Reading side chains at a minibinder's interface with a phosphatase

An arginine, long and positively charged, stands on a helix of glyceraldehyde 3-phosphate phosphatase from Methanopyrus kandleri, about a turn away from an isoleucine and a glutamate. This enzyme is our target, and the binder is a helical minibinder of 81 residues. All the structures here are predicted, and every effect on binding is computed from them rather than measured.

The target sequence is: MIKAVLFDVDDTLYPSSKLAEEARRNAIRAMIEAGLETDLSEEELYRELQEVVKEYGSNHPRHFDLLLRRIGADPEPKLVAAAVVAYHDTKFAYLKPYPDVIPTLMQLREMGFKLGAVTSGLAVKQWEKLIRLGIHHFFHEVVISEEIGVEKPNPKIFIEAARRLGVKPEEAVYVGDRLDKDIRGANRAGMVTVRIRRGKYQDMEPRNDDDVPDFEIDRPRELLDVVRELAKD

The starting design is: MSLEERLFEFLLEVLEELLEEIKEAGAEEAEDIAERIQDVYKMFKEAEGPEERDEAGERMIAINAEAVRIRNRKKREAAAQ

Structure prediction before any mutation:
């Protein structure tokens, strides 16, 4: 009998990949409006920024300085500041869950499920994200990789989430978008797995048996059908 | 109690219940699962450092995942009869 539902956050509850793209494009536009002179189009600048992110990683603090140097421009403080402001304003103004997330979380709570979130990254940043999304209070437990020293797909983070919720792993449904992180880890933990086909990894294919989800959905609301199906037994 | 100790104790309780389920279902694997639980329990108790405890924990997690698969197979077989 299912007693708990656990969620990944990025690209599962909100479009994190699309938001990052929009933020980067707005940063480029802001640099141009602040006086960046270049022969490159906005699209070409975006492609160059993507190469910077690929080369230095998405968490590097100076992407815009590196972009400017890469295209032969001086990383003038005014240009870099314009990019940073636009990037952050985009991220914080438009950080919203998919439209049906909150109704789905409310319905799952009304059905009596315990809810949890399992996230990777720095604890303060993950809590800030959940608070800005307006969903933090739906979760009975939030497990963050920094706080326990273990990351997905290690099954320990999934088992710890089940333990904190007071359920057996087999009594939990795990919902995530990455087959190689969310589904693999939750399967190894002995959970029922639901893959959501959203975001960057929506076309990903299983590479082994542990990557095969028990269910696939396209929208968060469809999770209600899954939990009702599991209850028929 | 450390993370490893908490997870080990938790999984041991879960697995003992699951072992009884697969025994009652007549699964051929039940004896092997029981022996492996005992081996890992001994490994954990006799561990002299965090590396050995972590190895015991990883093995217990693997046993749990396999036992769930066996229980689910037996449930499908029973439903087909």
């Amino acid at each position: 009998m299912i007693k708990a539902v656990l969620f990944d956050v990025d690209d599962t509850l909100y479009p994190s990949s699309k938001l990052a793209e929009e933020a980067r494009r707005n940063a480029i536009r802001a640099m141009i409006e602040a006086g960046l002179e270049t022969d490159l189009s906005e699209e070409e600048l975006y492609r160059e920024l993507q190469e910077v992110v690929k080369e230095y990683g998405s968490n590097h603090p100076r992407h815009f300085d590196l972009l400017l140097r890469r295209i032969g421009a001086d990383p003038e403080p005014k240009l870099v500041a314009a990019a940073v402001v636009a990037y952050h304003d985009t991220k914080f103004a438009y950080l919203k869950p998919y439209p049906d997330v909150i109704p789905t979380l409310m319905q799952l709570r009304e059905m009596g499920f315990k809810l949890g979130a399992v996230t990777s990254g720095l604890a303060v940043k993950q809590w800030e994200k959940l608070i800005r999304l307006g969903i933090h209070h739906f979760f009975h437990e939030v497990v963050i990789s920094e706080e326990i020293g273990v990351e997905k797909p290690n099954p320990k983070i999934f088992i710890e989430a089940a333990r904190r919720l007071g359920v057996k792993p087999e009594e939990a449904v795990y919902v995530g978008d990455r087959l190689d992180k969310d589904i693999r880890g939750a399967n190894r933990a002995g959970m029922v797995t639901v893959r959501i086909r959203r975001g960057k990894y929506q076309d990903m294919e299983p590479r082994n048996d542990d990557d095969v989800p028990d269910f696939e959905i396209d929208r968060p609301r469809e999770l209600l059908d899954v939990v009702r199906e599991l209850a028929k037994d | 109690m450390s993370l490893e100790e908490r997870l080990f104790e938790f999984l041991l309780e879960v697995l003992e219940e699951l072992l009884e389920e697969i025994k009652e279902a007549g699964a051929e694997e039940a004896e092997d699962i029981a022996e492996r639980i005992q081996d890992v329990y001994k490994m954990f108790k006799e561990a002299e450092g965090p590396e050995e405890r972590d190895e015991a924990g990883e093995r217990m997690i693997a046993i749990n995942a396999e036992a769930v698969r066996i229980r689910n197979r037996k449930k499908r077989e029973a439903a087909a009869q």

The starting design has no reliable predicted placement on the target. Each variant is made from the best design so far and compared with it.

Is the Arg6Glu variant, changed in the binder's first helix, worse at binding than the starting design? No, it is predicted to be better. The binder now takes up a defined position, with Glu6 lying against the target's Arg163 and forming a salt bridge with it. The likely reason is that a positive charge, which Arg163 would repel, has become a negative one. Glu6 is carried forward.

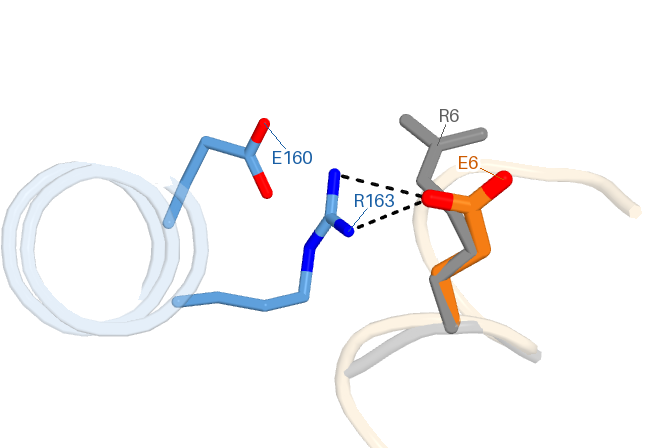
Arg6Glu is shown near the target's Glu160 and Arg163, with the old side chain gray, the new one orange and target residues blue. Only one of the repeated predictions is pictured each time, with dashes for its possible hydrogen bonds; only those that persist from model to model count as bonds in the text.

Do Glu4Asp and Phe10Gln together favor or disfavor binding? They are predicted to disfavor it strongly. Beforehand, Glu4 only grazes the target's Lys156, while Phe10 rests on its Ile159, Arg163 and Pro169. Afterward the binder cannot be placed reliably. Losing the ring is the likelier cause, though the two replacements are not tested apart.

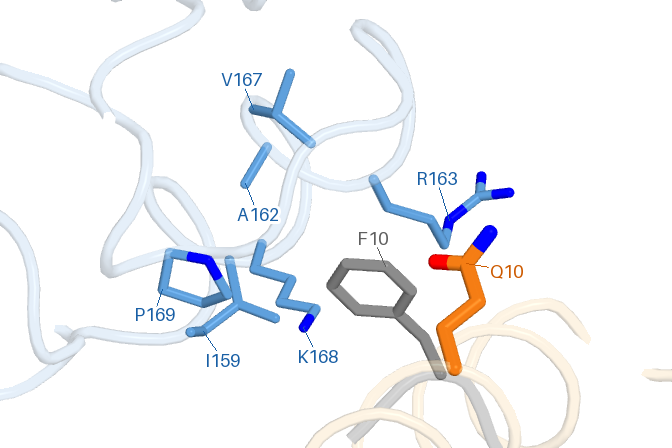
Phe10Gln is laid onto the earlier design's pose, beside the target's Ile159, Arg163 and Pro169.

Does Ile61Lys, in the third helix, enhance binding? No, it sharply reduces predicted binding. Ile61 nestles against the target's Pro155, Lys156 and Ile159, and with lysine there no convincing complex forms. A charged tip probably suits this largely nonpolar spot poorly, especially beside another lysine.

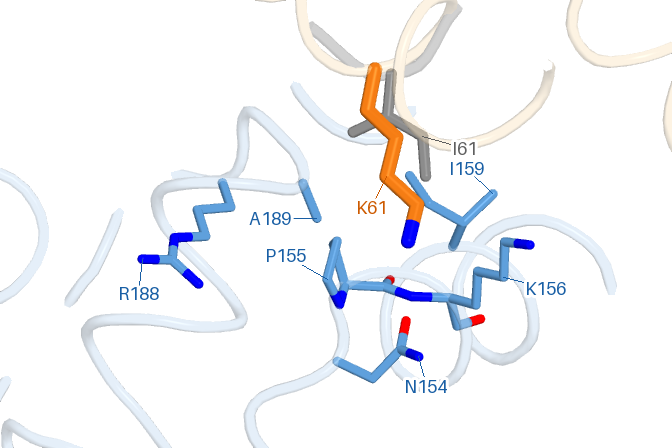
Ile61Lys is overlaid on the earlier pose, with the target's Pro155, Lys156 and Ile159.

Is the variant with Glu17Phe and Leu18Phe worse at binding than the best design so far? Yes, it is predicted to be far worse. In the first helix, Glu17 makes a salt bridge with the target's Lys168, while Leu18 has no lasting contact with the target. The variant loses its defined position. Phenylalanine cannot keep the charge pair, but a ring at position 18 might also disturb the binder's own fold.

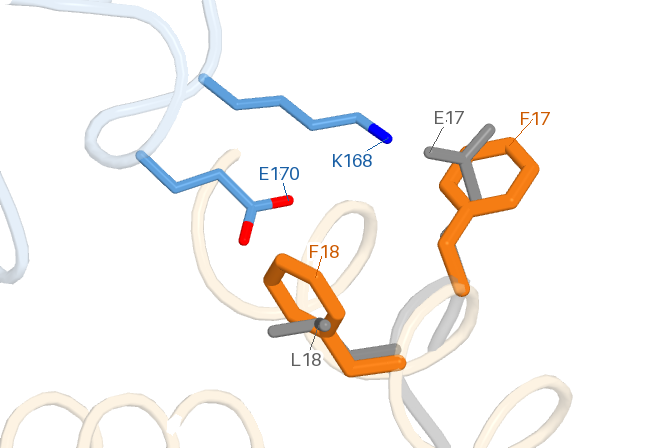
Glu17Phe and Leu18Phe are laid onto the earlier pose, near the target's Lys168 and Glu170.

Does pairing Phe10Thr with Leu18Tyr favor or disfavor binding? It heavily disfavors binding in the model. The contacts of Phe10 with the target's Ile159, Arg163 and Pro169 give way to an uncertain placement. Threonine is probably too small to cover that patch, although the tyrosine, at a position with no steady hold on the target, may share the blame.

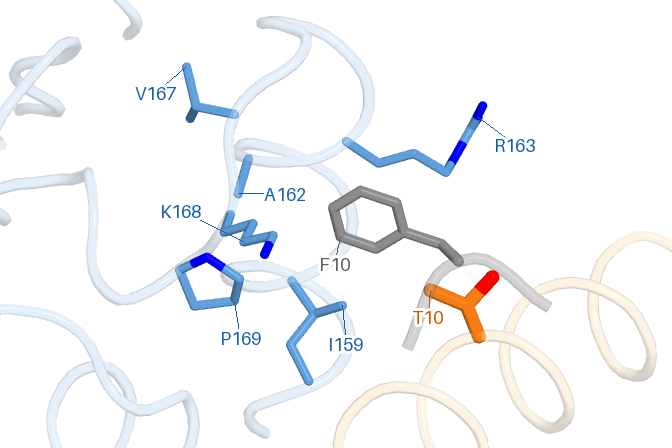
Phe10Thr is shown with the target's Ile159, Ala162, Arg163 and Pro169.

Does Leu7Gln, in the first helix, enhance binding? No, computed binding falls steeply. Leu7 lies across the target's Lys156, Ile159 and Glu160, and the glutamine variant finds no dependable seat. Even charged residues have nonpolar stems, and leucine plausibly covers these and the isoleucine better than a polar amide can.

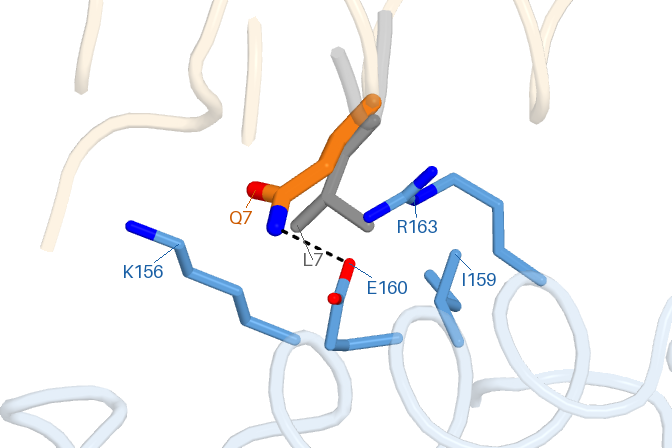
Leu7Gln is shown beside the target's Lys156, Ile159, Glu160 and Arg163.

Is the Phe10Tyr variant worse at binding than the best design so far? No, the two are predicted to be comparable. Tyrosine keeps the ring's contacts with the target's Ile159, Arg163 and Pro169, adds Ala162, and makes a hydrogen bond to the backbone of Val167. That bond may only repay the cost of taking the hydroxyl out of water. With no clear gain, Phe10 stays.

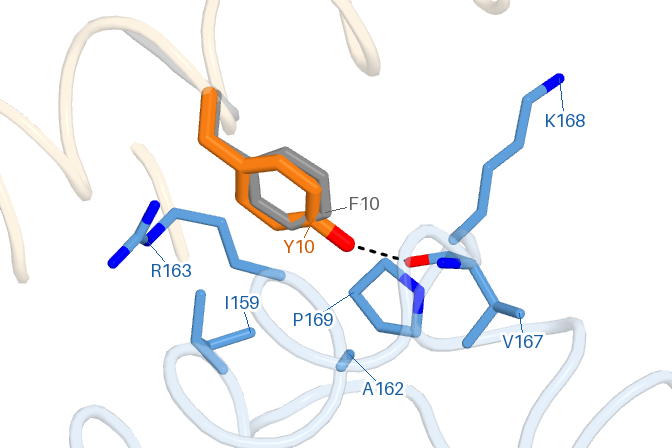
Phe10Tyr is shown among the target's Ile159, Ala162, Arg163, Val167 and Pro169.

Does Glu17Tyr favor or disfavor binding? It is expected to disfavor it greatly. The salt bridge to the target's Lys168 goes, and so does any trustworthy placement. Position 17 changes alone this time, which suggests that its negative charge supplies something an aromatic ring cannot.

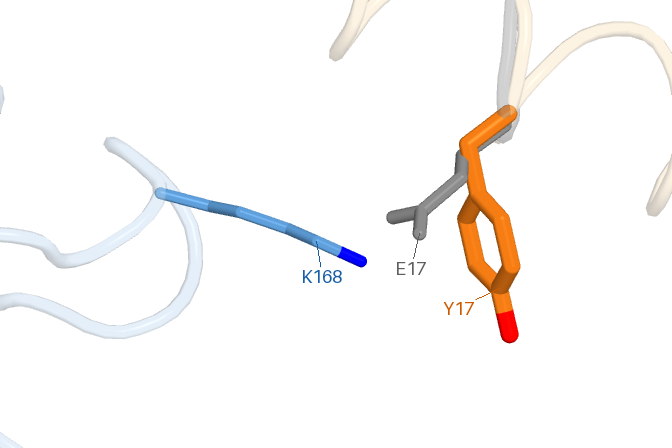
Glu17Tyr is overlaid on the earlier pose, next to the target's Lys168.

Do Leu7Ile and Asn64Gln together enhance binding? Yes, they enhance predicted binding. Where Leu7 sits firmly on the target's Lys156, Ile159 and Glu160, Ile7 only brushes those residues and Arg163. In the third helix, Asn64 hardly reaches the target's Ala189, whereas the longer Gln64 leans on Pro169. The extra reach may be what helps, but neither replacement can be credited alone. Both are carried forward.

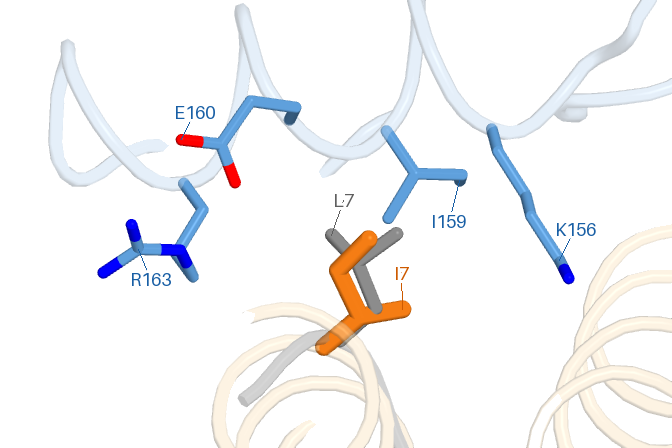
Leu7Ile is shown with the target's Lys156, Ile159, Glu160 and Arg163.

Is the Asn72Arg variant, changed farther along the third helix, worse at binding than the best design so far? No, it is predicted to be far better. Asn72 has no consistent contact with the target, while arginine skims its Gly190, Met191, Val192 and Asp214. Attraction to the aspartate may contribute, but such light contacts do not explain so large a gain. Arg72 is kept.

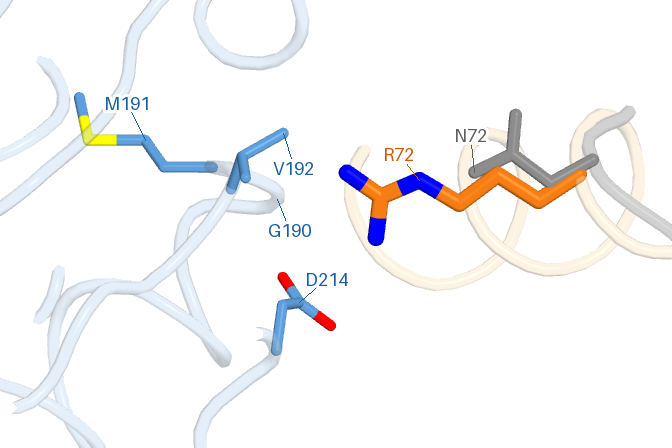
Asn72Arg is shown near the target's Gly190, Met191, Val192 and Asp214.

Do Ile7Trp and Val68Arg favor or disfavor binding? Together they strongly disfavor it in the prediction. In the best design so far, Ile7 rests against the target's Lys156, and Val68, in the third helix, against its Glu170. The variant has no settled position. Although arginine could in principle pair with that glutamate, both new side chains are much larger, and either may crowd the interface.

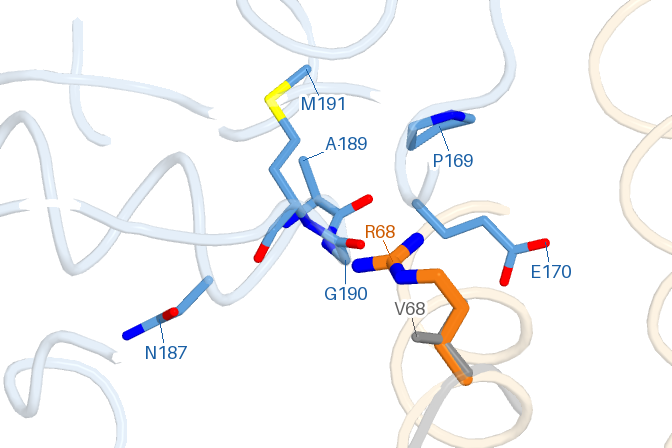
Val68Arg is laid onto the earlier pose, near the target's Pro169, Glu170 and Gly190.

Does Arg72Phe enhance binding? No, it greatly reduces modelled binding. The light touches on the target's Gly190, Met191, Val192 and Asp214 vanish along with a credible complex. Since the design with asparagine here can still be placed, a rigid, nonpolar ring seems to do harm beyond removing the charge.

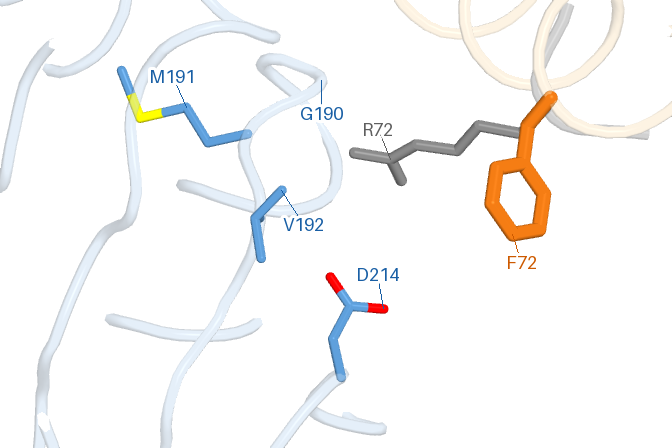
Arg72Phe is shown beside the target's Gly190, Met191, Val192 and Asp214.

Is the Glu6Arg variant worse at binding than the best design so far? Yes, it is predicted to be worse. Arg6 still lies against the target's Arg163, but their like charges replace a salt bridge, and Arg6 pairs with the target's Glu160 instead. Nearby, the binder's Leu3 shifts from the target's Ile148 to Val150, and Ile7 gains contact with the target's Ile159. These new contacts apparently fail to offset the repulsion, and Glu6 stays.

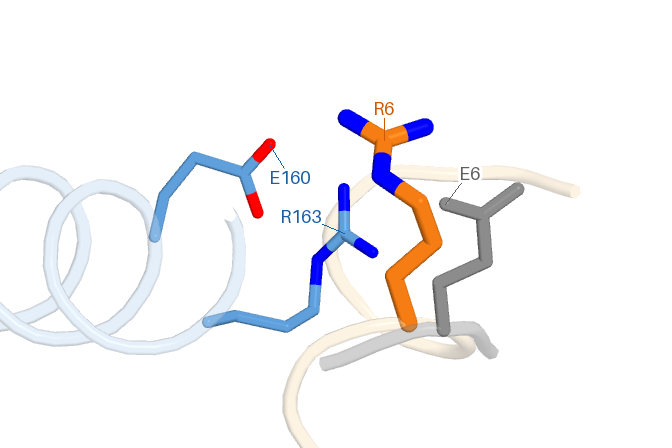
Glu6Arg is shown with the target's Glu160 and Arg163.

Does combining Leu11Tyr with Val14Lys, both in the first helix, favor or disfavor binding? It is computed to disfavor it severely. Leu11 meets the target's Ile159, and Val14 its Lys168 and Pro169, but the variant cannot be positioned with confidence. Tyrosine may be too bulky, or the new lysine may be repelled by Lys168, and this pair cannot tell us which.

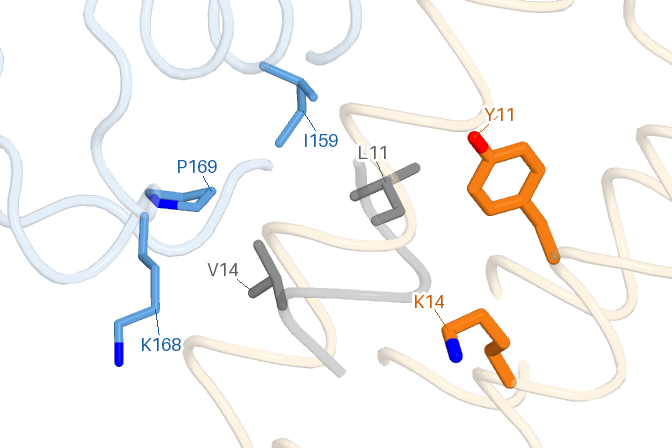
Val14Lys and Leu11Tyr are overlaid on the earlier pose, with the target's Ile159, Lys168 and Pro169.

Does Gln64Val enhance binding? No, it reduces predicted binding. In the best design so far, Gln64 both leans on the target's Pro169 and makes a hydrogen bond to the backbone of Ala189. Valine only just reaches those residues, and its side chain cannot make that bond. Length and a polar tip both seem useful here.

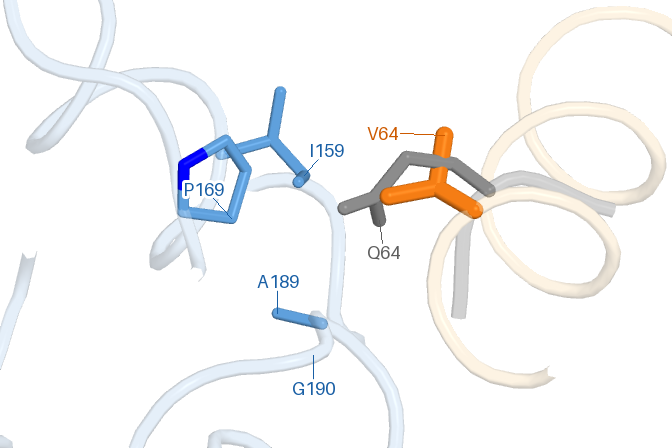
Gln64Val is shown near the target's Ile159, Pro169, Ala189 and Gly190.

Is the Phe10Lys variant worse at binding than the best design so far? Yes, far worse in the model. Phe10 covers the target's Ile159, Ala162, Arg163 and Pro169, and with lysine no reliable arrangement emerges. A slender chain probably fills this space poorly, and it brings a positive charge close to Arg163.

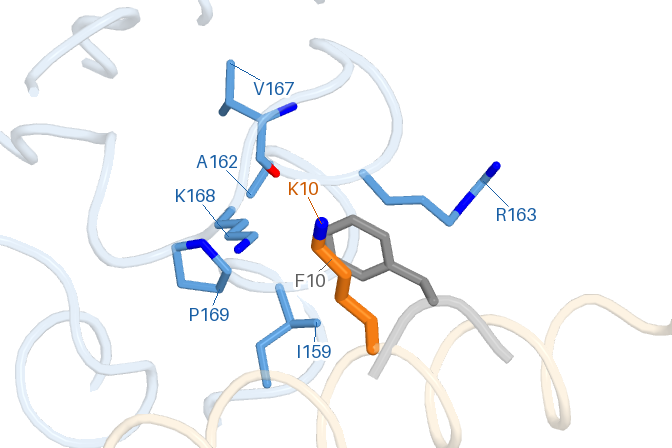
Phe10Lys is shown among the target's Ile159, Ala162, Arg163 and Pro169.

Does Phe10Arg favor or disfavor binding? It is predicted to disfavor it strongly. The ring's contacts with the same target patch are lost, and the binder's position becomes uncertain. Arginine has a flat end, but a charged one. Of the side chains tried here, only tyrosine matches phenylalanine, which points to a need for an uncharged aromatic ring.

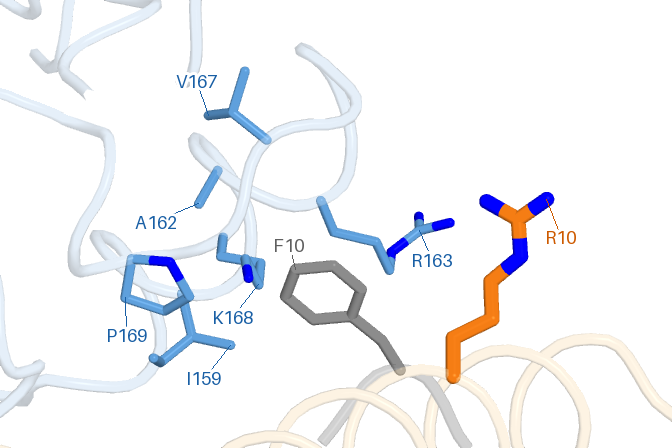
Phe10Arg is laid onto the earlier pose, beside the target's Ile159, Ala162, Arg163 and Pro169.

Do Glu6Arg and Ile7Leu together enhance binding? No, they reduce computed binding. Leu7 reaches the target's Ile159 and Glu160 as well as the Lys156 that Ile7 meets. However, Arg6 trades the salt bridge with the target's Arg163 for a meeting of like charges, and the binder's Leu3 leaves the target's Ile148. Glu6Arg is also unfavorable alone, so it is the likely cause, and leucine's wider contact does not rescue it.

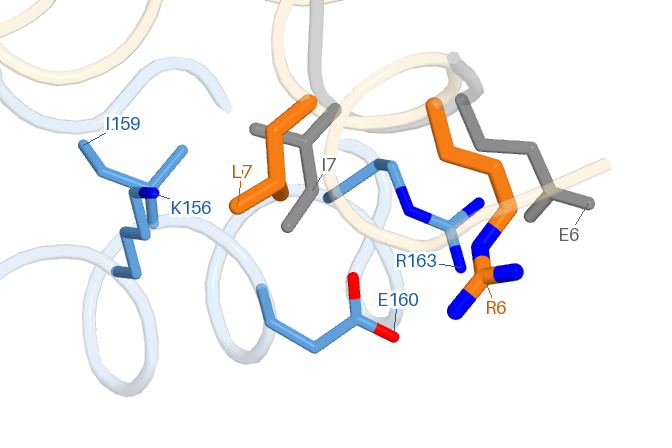
Ile7Leu and Glu6Arg are shown with the target's Lys156, Ile159, Glu160 and Arg163.

The best design overall carries Arg6Glu, Leu7Ile, Asn64Gln and Asn72Arg. It is predicted to bind far better than the starting design, and its interface is modelled with confidence.

Its sequence is: MSLEEEIFEFLLEVLEELLEEIKEAGAEEAEDIAERIQDVYKMFKEAEGPEERDEAGERMIAIQAEAVRIRRRKKREAAAQ

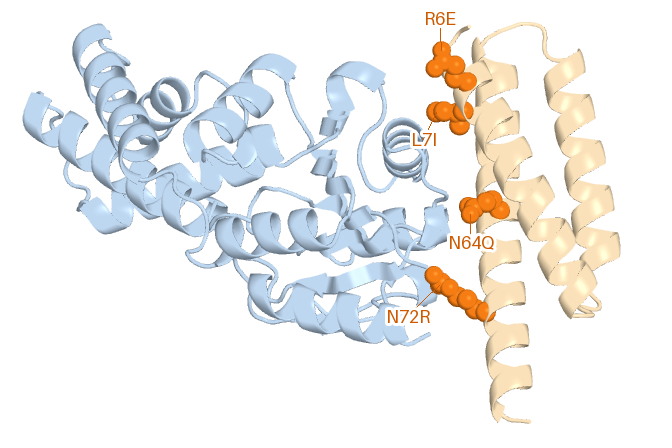
The whole final complex is shown with the target pale blue, the binder pale orange and the side chains that differ from the start as orange spheres.

What, then, does this target want from a binder? The predictions favor a nonpolar center bordered by complementary charges. At the center, binder position 10 needs phenylalanine or tyrosine over the target's Ile159, Ala162, Arg163 and Pro169, supported by aliphatic side chains: isoleucine or leucine at 7, along with Leu11, Val14 and Ile61. Leu3 and Val68 extend this surface to the target's Ile148 and Glu170, respectively.

Around the edge, the predictions favor glutamates at 6 and 17, facing the target's Arg163 and Lys168, glutamine at 64 to reach the backbone of its Ala189, and arginine at 72, though the contacts leave that last preference largely unexplained. The binder's Asp54 and Arg71 also form salt bridges, with the target's Lys156 and Glu170, while its Glu21 sits near the like charge of Glu170. No variant tests those positions.

The predictions argue against positive charges at 6, 10 and 61, glutamine at 7, valine at 64, and aromatic rings at 17 and 72. Larger side chains at 7, 11, 14, 18 and 68 also call for caution, although they are seen only in paired replacements.